How can a binder grip a surface that mixes exposed strand backbone, aromatic rings and charged side chains? This site on YtzB, an uncharacterized Bacillus subtilis protein, poses that problem: burying greasy surface is favorable, but polar groups stripped of water need new partners.

Target sequence: MKLRHLLLGAGLGICTAVVVRQYVMKPYISSEKALRIVKSAFKQRGPIDGSWIYTQPEPYNINGETVQVYKTGITRSAFGELEQYEVMVDAKTGEIVDVIDTIAS

Starting minibinder, 89 residues: NNLSPEDRRELRELAREVYDALRAGGYNNIRDVRARLDGEYIIFDITFIDPNGRQRVMPVRVPIGASEREVQRAIAEAAARNGIRIDFD

Predicted structure:
Amino acid sequence: MKLRHLLLGAGLGICTAVVVRQYVMKPYISSEKALRIVKSAFKQRGPIDGSWIYTQPEPYNINGETVQVYKTGITRSAFGELEQYEVMVDAKTGEIVDVIDTIAS
Amino acid sequence: NNLSPEDRRELRELAREVYDALRAGGYNNIRDVRARLDGEYIIFDITFIDPNGRQRVMPVRVPIGASEREVQRAIAEAAARNGIRIDFD
Repeated sequence: MKLRHLLLGAGLGICTAVVVRQYVMKPYISSEKALRIVKSAFKQRGPIDGSWIYTQPEPYNINGETVQVYKTGITRSAFGELEQYEVMVDAKTGEIVDVIDTIAS
Repeated sequence: NNLSPEDRRELRELAREVYDALRAGGYNNIRDVRARLDGEYIIFDITFIDPNGRQRVMPVRVPIGASEREVQRAIAEAAARNGIRIDFD
């Protein structure tokens, strides 16, 4: 396959490549945004005590697909009970794709 | 290395306070905190699980007498160098 040939194709090839690149190459959201999304979602049910995020995305398998996620954590206390979660955020969309209760483990 | 028994006890108590604050602050991958003196500084050796699942130690240096906020800031800065953002809410 001639990569250079694909870039120099027909007159509309450059425009097509830009459009495909924009859809396929969607940038990752920042880790700061990912953590804000998680904190906002959890604060809807009360205050949190703290949070963390691994700032590098990692591969995560869910429903037979591998997606890039930010791994985050949330801690809160509710009526004297400690709650701790690991929360996986899709690094491209900011969607929460998994929540794991780490106290029950 | 020639600490009095009282100094050793105080360092262990400080290490426990830091450990408890990190657990309460939401970073549940902390495995251990130990404290030692280095001149006019306290070094907290924080054992943690890094993003690759490996156990590592990050040293955190603070002046003796540092405030809780100064200790939290130093921990957050060390964690950031290790790929971890910690928010102390």

Every structure here, and every gain, loss or tie, is computed rather than measured. Each round mutates the working design, the best variant so far, and is compared with it.

## Round 1

Q: What does Y27N do in a binder loop?

A: It ranks worse. Tyr27 rests against target Trp52 and Tyr54, whereas the asparagine variant has no reliable placement. A small amide probably cannot replace the ring's broad surface.

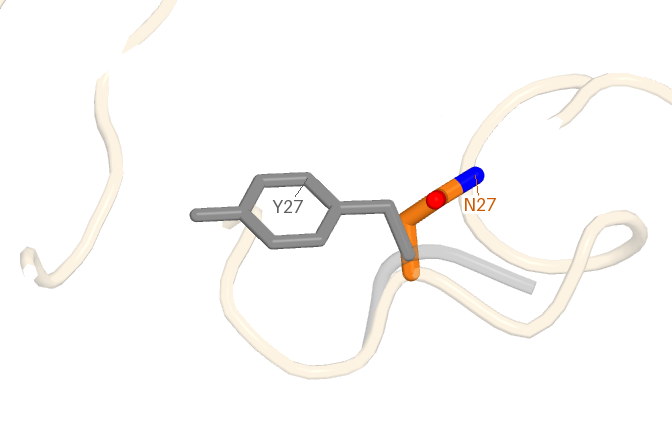
Y27N, with the old binder overlaid on the new pose, shows the old side chain gray and the new orange; target residues, otherwise blue, are too distant to draw. Here and below, any dashes link polar atoms that lie close in one sampled model; the description keeps to bonds found in a majority of the models.

## Round 2

Q: How does P51I fare in another loop?

A: It is predicted to diminish binding. Pro51 lies against target Tyr54, and with isoleucine the docking becomes uncertain, suggesting that hydrophobicity alone is insufficient here.

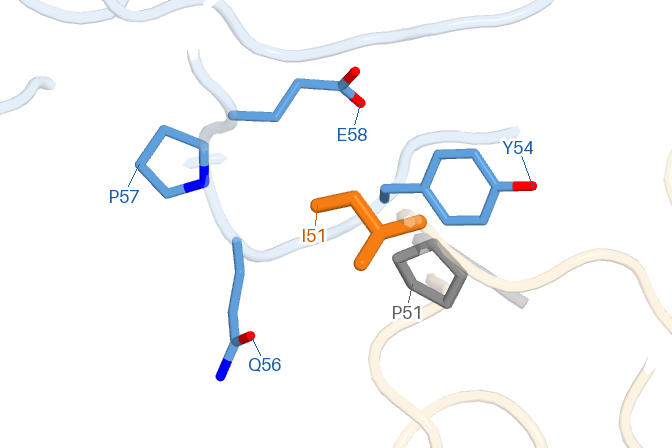
P51I beside target Tyr54, Gln56, Pro57 and Glu58.

## Round 3

Q: What follows from the loop mutation N29Y?

A: The design ranks far better. Asn29 hydrogen-bonds to target Tyr54; tyrosine instead packs against target Trp52 and hydrogen-bonds to Glu86. A ring with a polar tip seems to suit these aromatic and acidic neighbors, even though binder Ile49 loses a backbone hydrogen bond. N29Y enters the working design.

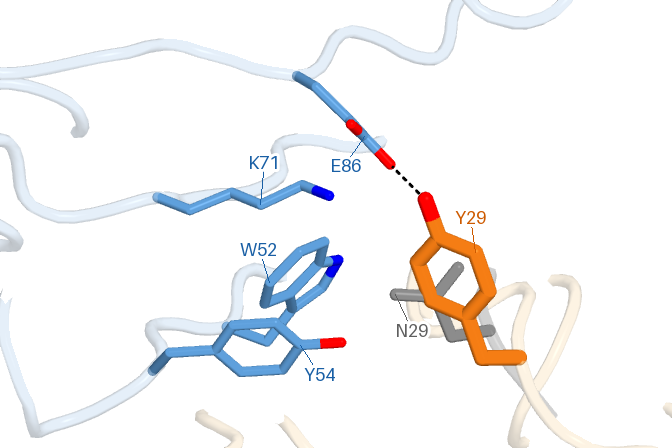
N29Y among target Trp52, Tyr54, Lys71 and Glu86.

## Round 4

Q: What if Y27F, Y29F and D87E come together?

A: They rank far worse. Removing both hydroxyls costs hydrogen bonds to target Tyr54 and Glu86. On the binder's fourth strand, Glu87 keeps the salt bridge to target Lys39 and adds contact with Leu35. The hydroxyls are plausible causes, but no mutation is isolated here.

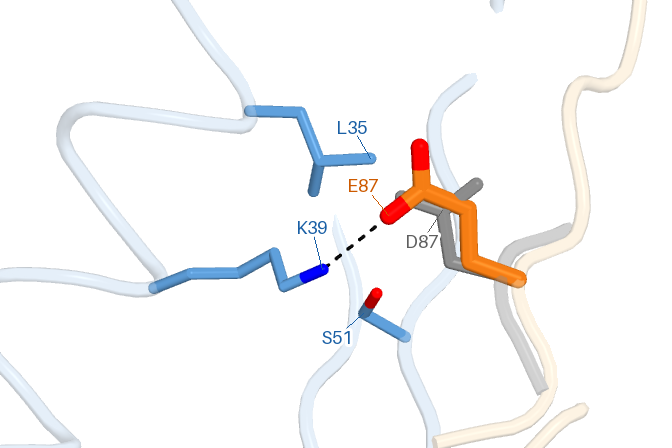
D87E with target Leu35, Lys39 and Ser51.

## Round 5

Q: How do P51M, D87H, F88P and D89K compare?

A: Together they are predicted to diminish binding greatly, and no dependable complex emerges. Replacing Asp87 removes an acidic partner for target Lys39, while proline may distort the binder strand that pairs with target Ser51. Individual effects remain unresolved.

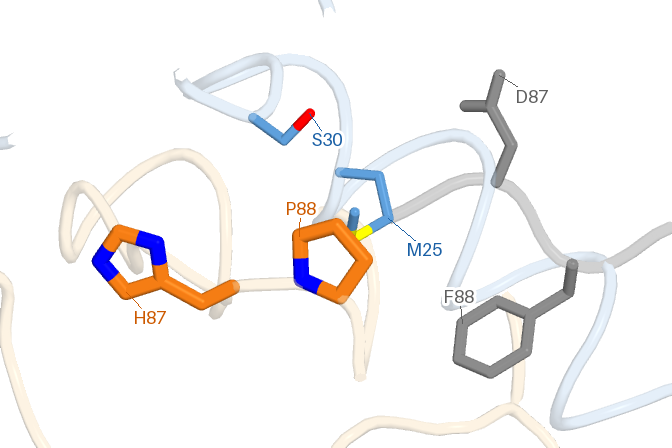
D87H and F88P near target Met25 and Ser30, with the old binder overlaid on the new pose.

## Round 6

Q: What about A24L, D50F, R85S and I86T?

A: This set ranks far worse, with no trustworthy docking. Arg85 pairs its backbone with target Ile53 and packs against it, while the other replaced residues only graze the target. Lost packing or a disturbed binder fold could be responsible.

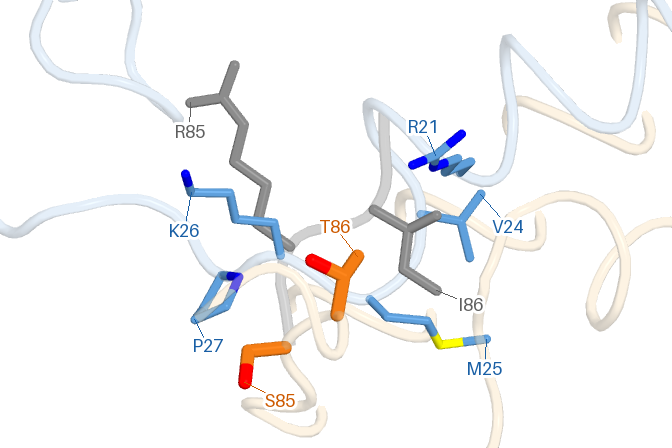
R85S and I86T near target Arg21, Val24 and Met25, with the old binder overlaid on the new pose.

## Round 7

Q: Where do G25R, Y29M, I86L and D87E place the design?

A: It probably ranks worse. Arg25 hydrogen-bonds to the backbone of target Asp49, Leu86 stays peripheral, and Glu87 keeps its salt bridge. Met29 still touches target Trp52 but lacks the bond to Glu86, and binder Tyr27 loses hold of target Tyr54. These loop losses may outweigh the gains.

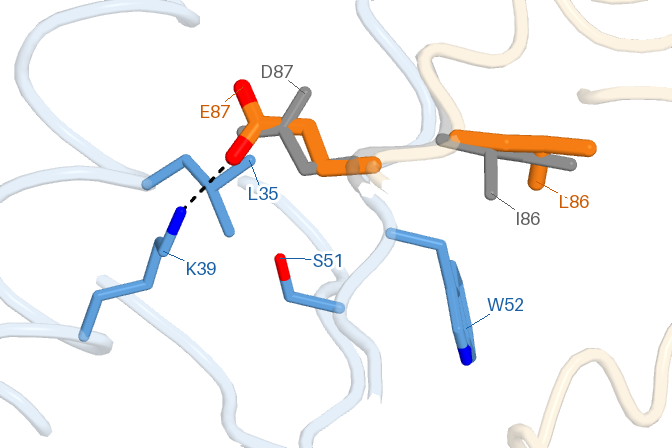
D87E and I86L with target Leu35, Lys39, Ser51 and Trp52.

## Round 8

Q: What does Y27F do alone?

A: It is predicted to diminish binding sharply. Phenylalanine still meets target Trp52 and Tyr54, but the hydrogen bond to Tyr54 disappears and neighboring bonds rearrange. In this working design, the hydroxyl apparently supplies something the ring cannot.

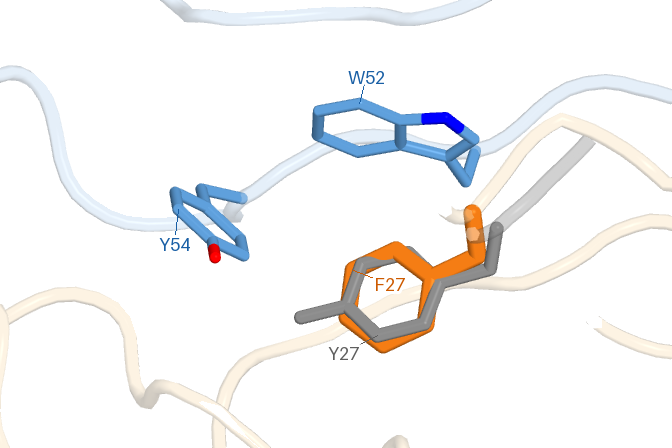
Y27F against target Trp52 and Tyr54.

## Round 9

Q: And Y27F with P51Q and D87E?

A: The combination ranks worse. Gln51 preserves proline's contact with target Tyr54 and adds hydrogen bonds to Glu58 and the Gln56 backbone, while binder Glu87 reaches target Leu35. These additions may partly offset the missing hydroxyl.

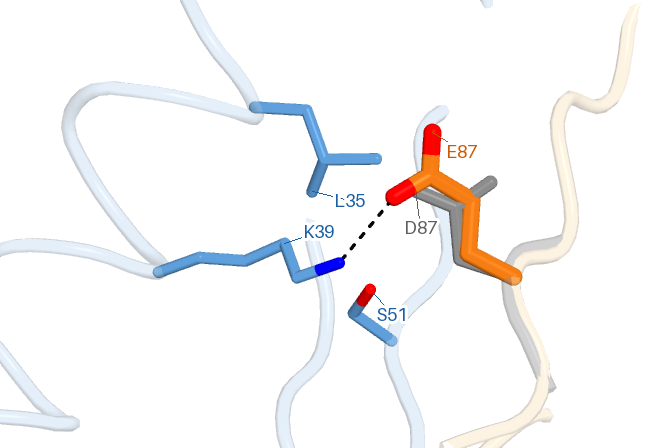
D87E beside target Leu35, Lys39 and Ser51.

## Round 10

Q: What happens with G26N, Y27F and D87E?

A: The result ranks far worse. At the end of the binder's first helix, Asn26 adds packing and hydrogen bonds to the backbones of target Ile74 and Tyr85, but Phe27 again lacks the bond to target Tyr54. Extra contacts do not guarantee a better ranking.

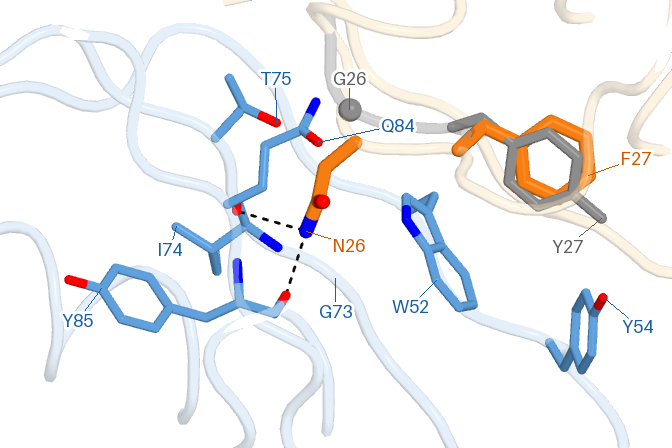
G26N and Y27F among target Trp52, Tyr54, Ile74, Thr75 and Tyr85.

## Round 11

Q: How does the loop respond to P51D?

A: The variant ranks far worse and cannot be placed with confidence. Aspartate replaces the proline ring lying on target Tyr54, and its charge may be repelled by target Glu58.

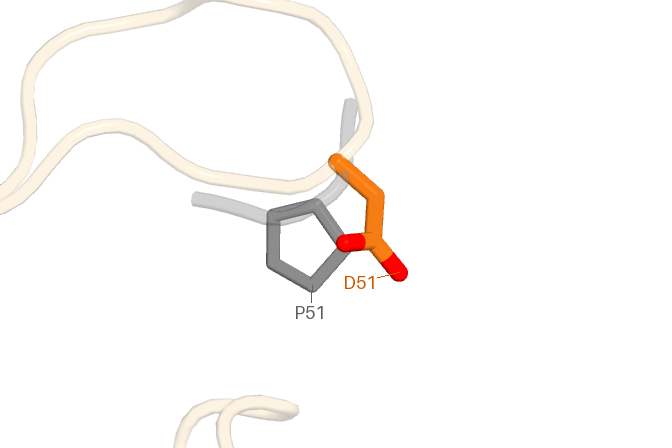
P51D, with the old binder overlaid on the new pose and no target residue near enough to draw.

## Round 12

Q: What comes of A24L, P51Y and I84M?

A: They are predicted to diminish binding substantially, leaving the docking uncertain. Binder Pro51 and Ile84 both contact target Tyr54, so reshaping them together may spoil the fit around that ring, though A24L could contribute.

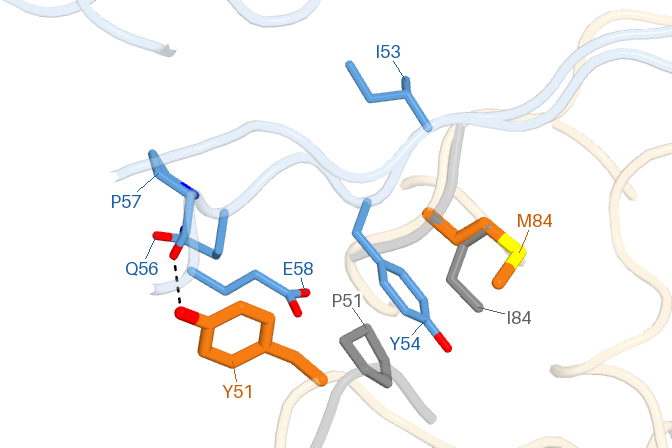
P51Y and I84M near target Ile53, Tyr54, Gln56 and Glu58.

## Round 13

Q: What is the effect of D87T?

A: The ranking is about the same. Threonine gives up the salt bridge to target Lys39 but retains backbone pairing with Ser51, suggesting the charge is dispensable. The working design keeps Asp87.

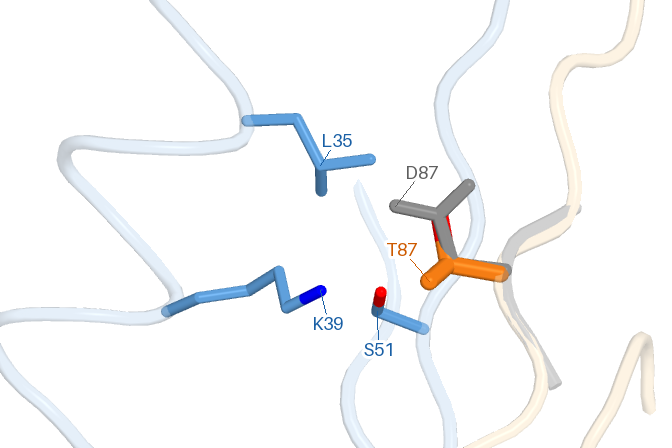
D87T with target Leu35, Lys39 and Ser51.

## Round 14

Q: And D87Q at the same position?

A: Predicted binding is essentially unchanged. Glutamine hydrogen-bonds to target Lys39, touches Leu35 and maintains the Ser51 pairing. The backbone again seems to matter more than the side chain, and Asp87 stays.

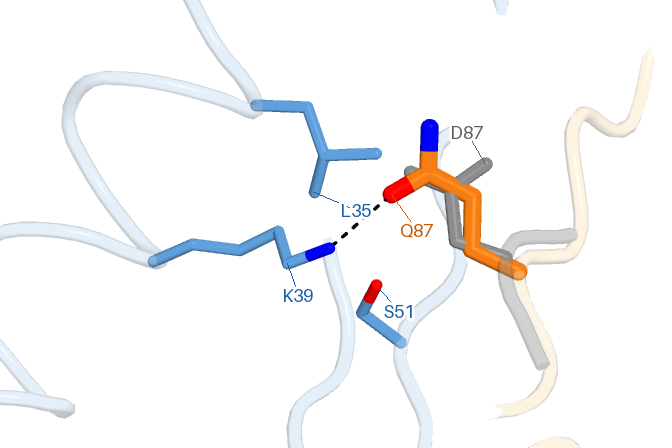
D87Q with target Leu35, Lys39 and Ser51.

## Round 15

Q: How do V18F, N28P and R85L fare?

A: They are predicted to boost binding. Pro28 trades a hydrogen bond to target Gln84 for packing on Trp52, and may stiffen the binder loop. Leu85 keeps the contacts with target Ile53 and adds one with Glu32, while binder Phe18 makes no lasting target contact. Credit cannot be divided, and all three join the working design.

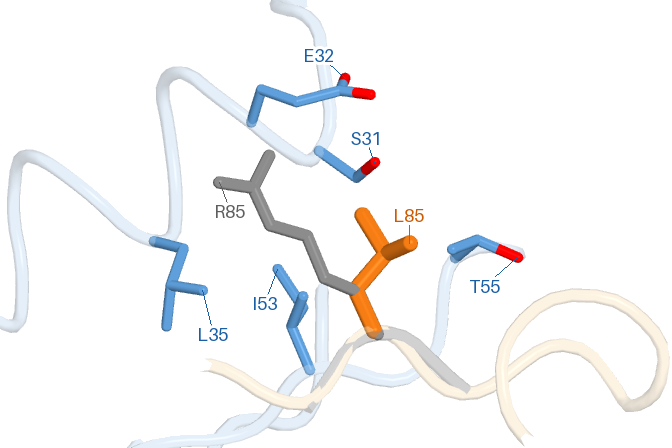
R85L among target Glu32, Leu35, Ile53 and Thr55.

## Round 16

Q: What do G25R, P51Q, A80R and L85I produce?

A: This variant ranks better. Gln51 hydrogen-bonds to target Glu58 and the Gln56 backbone. Arg80, on the binder's second helix, forms a salt bridge with target Glu32, and Ile85 extends its packing to target Thr55. Arg25 only brushes the surface. Any of these may contribute, and all four are carried forward.

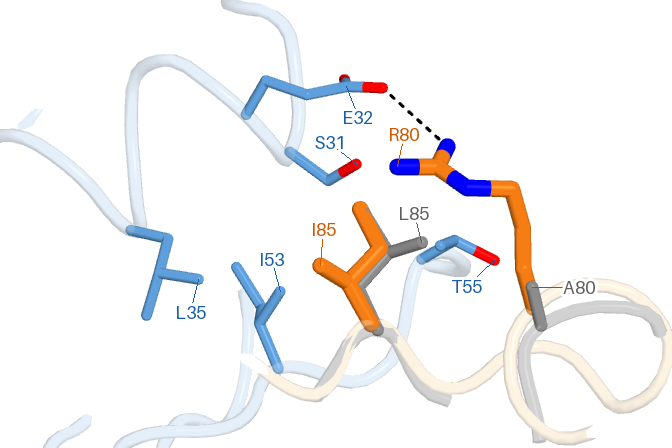
L85I and A80R among target Glu32, Leu35, Ile53 and Thr55.

## Round 17

Q: What do Y27F, N52S and D87E do now?

A: The design ranks about level. Phe27 loses the bond to target Tyr54, Glu87 gains contact with target Leu35, and Ser52 has no steady target partner. The contacts do not clearly explain why losing the hydroxyl is tolerated here. None of these mutations is kept.

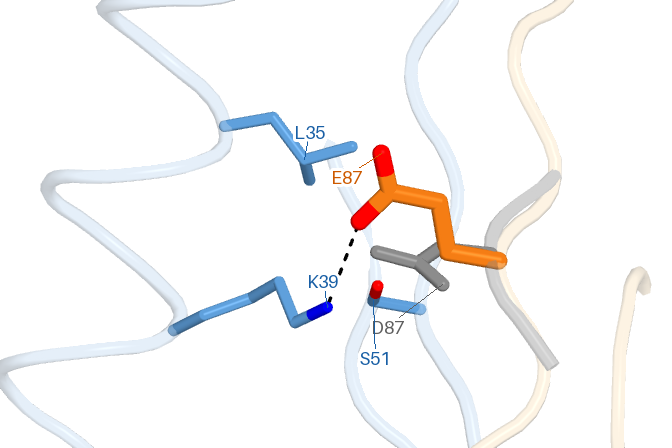
D87E near target Leu35, Lys39 and Ser51.

## Round 18

Q: How do Y27F, I85R and D87E compare?

A: They rank far worse. Arg85 forms a salt bridge with target Glu32, but binder Arg80 loses its own, and position 85 no longer packs against target Thr55. Since Y27F and D87E also appear in round 17, suspicion falls on I85R, perhaps because the arginines compete for one acid.

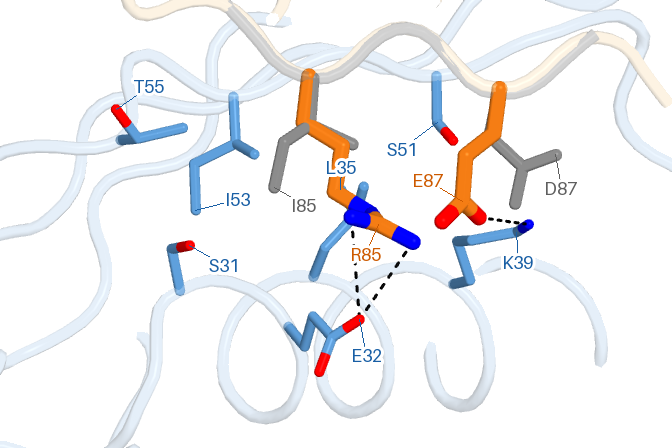
I85R and D87E among target Glu32, Lys39, Ile53 and Thr55.

## The resulting design

The working design from round 16 is the best overall. It ranks far better than the start, has a confidently predicted interface, and carries V18F, G25R, N28P, N29Y, P51Q, A80R and R85I.

Final sequence: NNLSPEDRRELRELAREFYDALRARGYPYIRDVRARLDGEYIIFDITFIDQNGRQRVMPVRVPIGASEREVQRAIAEAARRNGIIIDFD

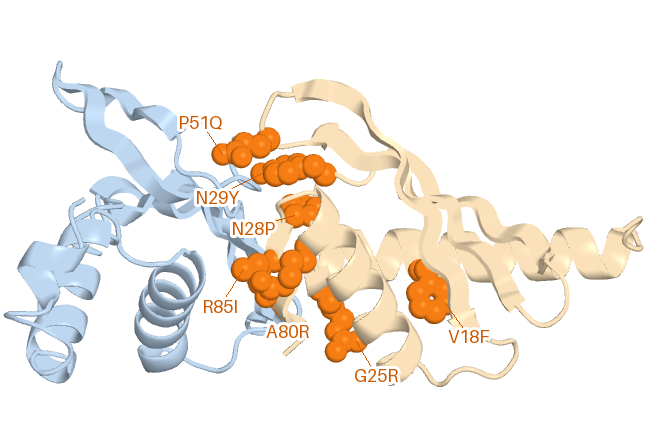
The whole complex, with the target pale blue, the binder pale orange and side chains that differ from the start as orange spheres.

## What this target wants

The predictions favor a binder loop that covers target Trp52 and Tyr54 with rings while supplying hydrogen bonds. Binder Tyr29, reaching target Glu86, has the clearest support. Tyrosine is also safest at binder position 27, although phenylalanine is tolerated in one later combination. Binder Pro28 and Ile84 complete the packing around these aromatics.

Alongside this patch, the models favor backbone pairing from binder positions 83, 85, 87 and 89 to target Thr55, Ile53, Ser51 and Asp49. Position 87 accepts aspartate, threonine or glutamine. The best combination places a branched hydrophobic residue at 85, arginine at 80 facing target Glu32, and glutamine at 51 facing target Glu58, though these are only tested in groups. Binder Asp89 complements target Lys39 and Lys43.

The predictions argue against asparagine at binder position 27, isoleucine or aspartate at 51 and, more tentatively, proline within the pairing strand or arginines at both 80 and 85.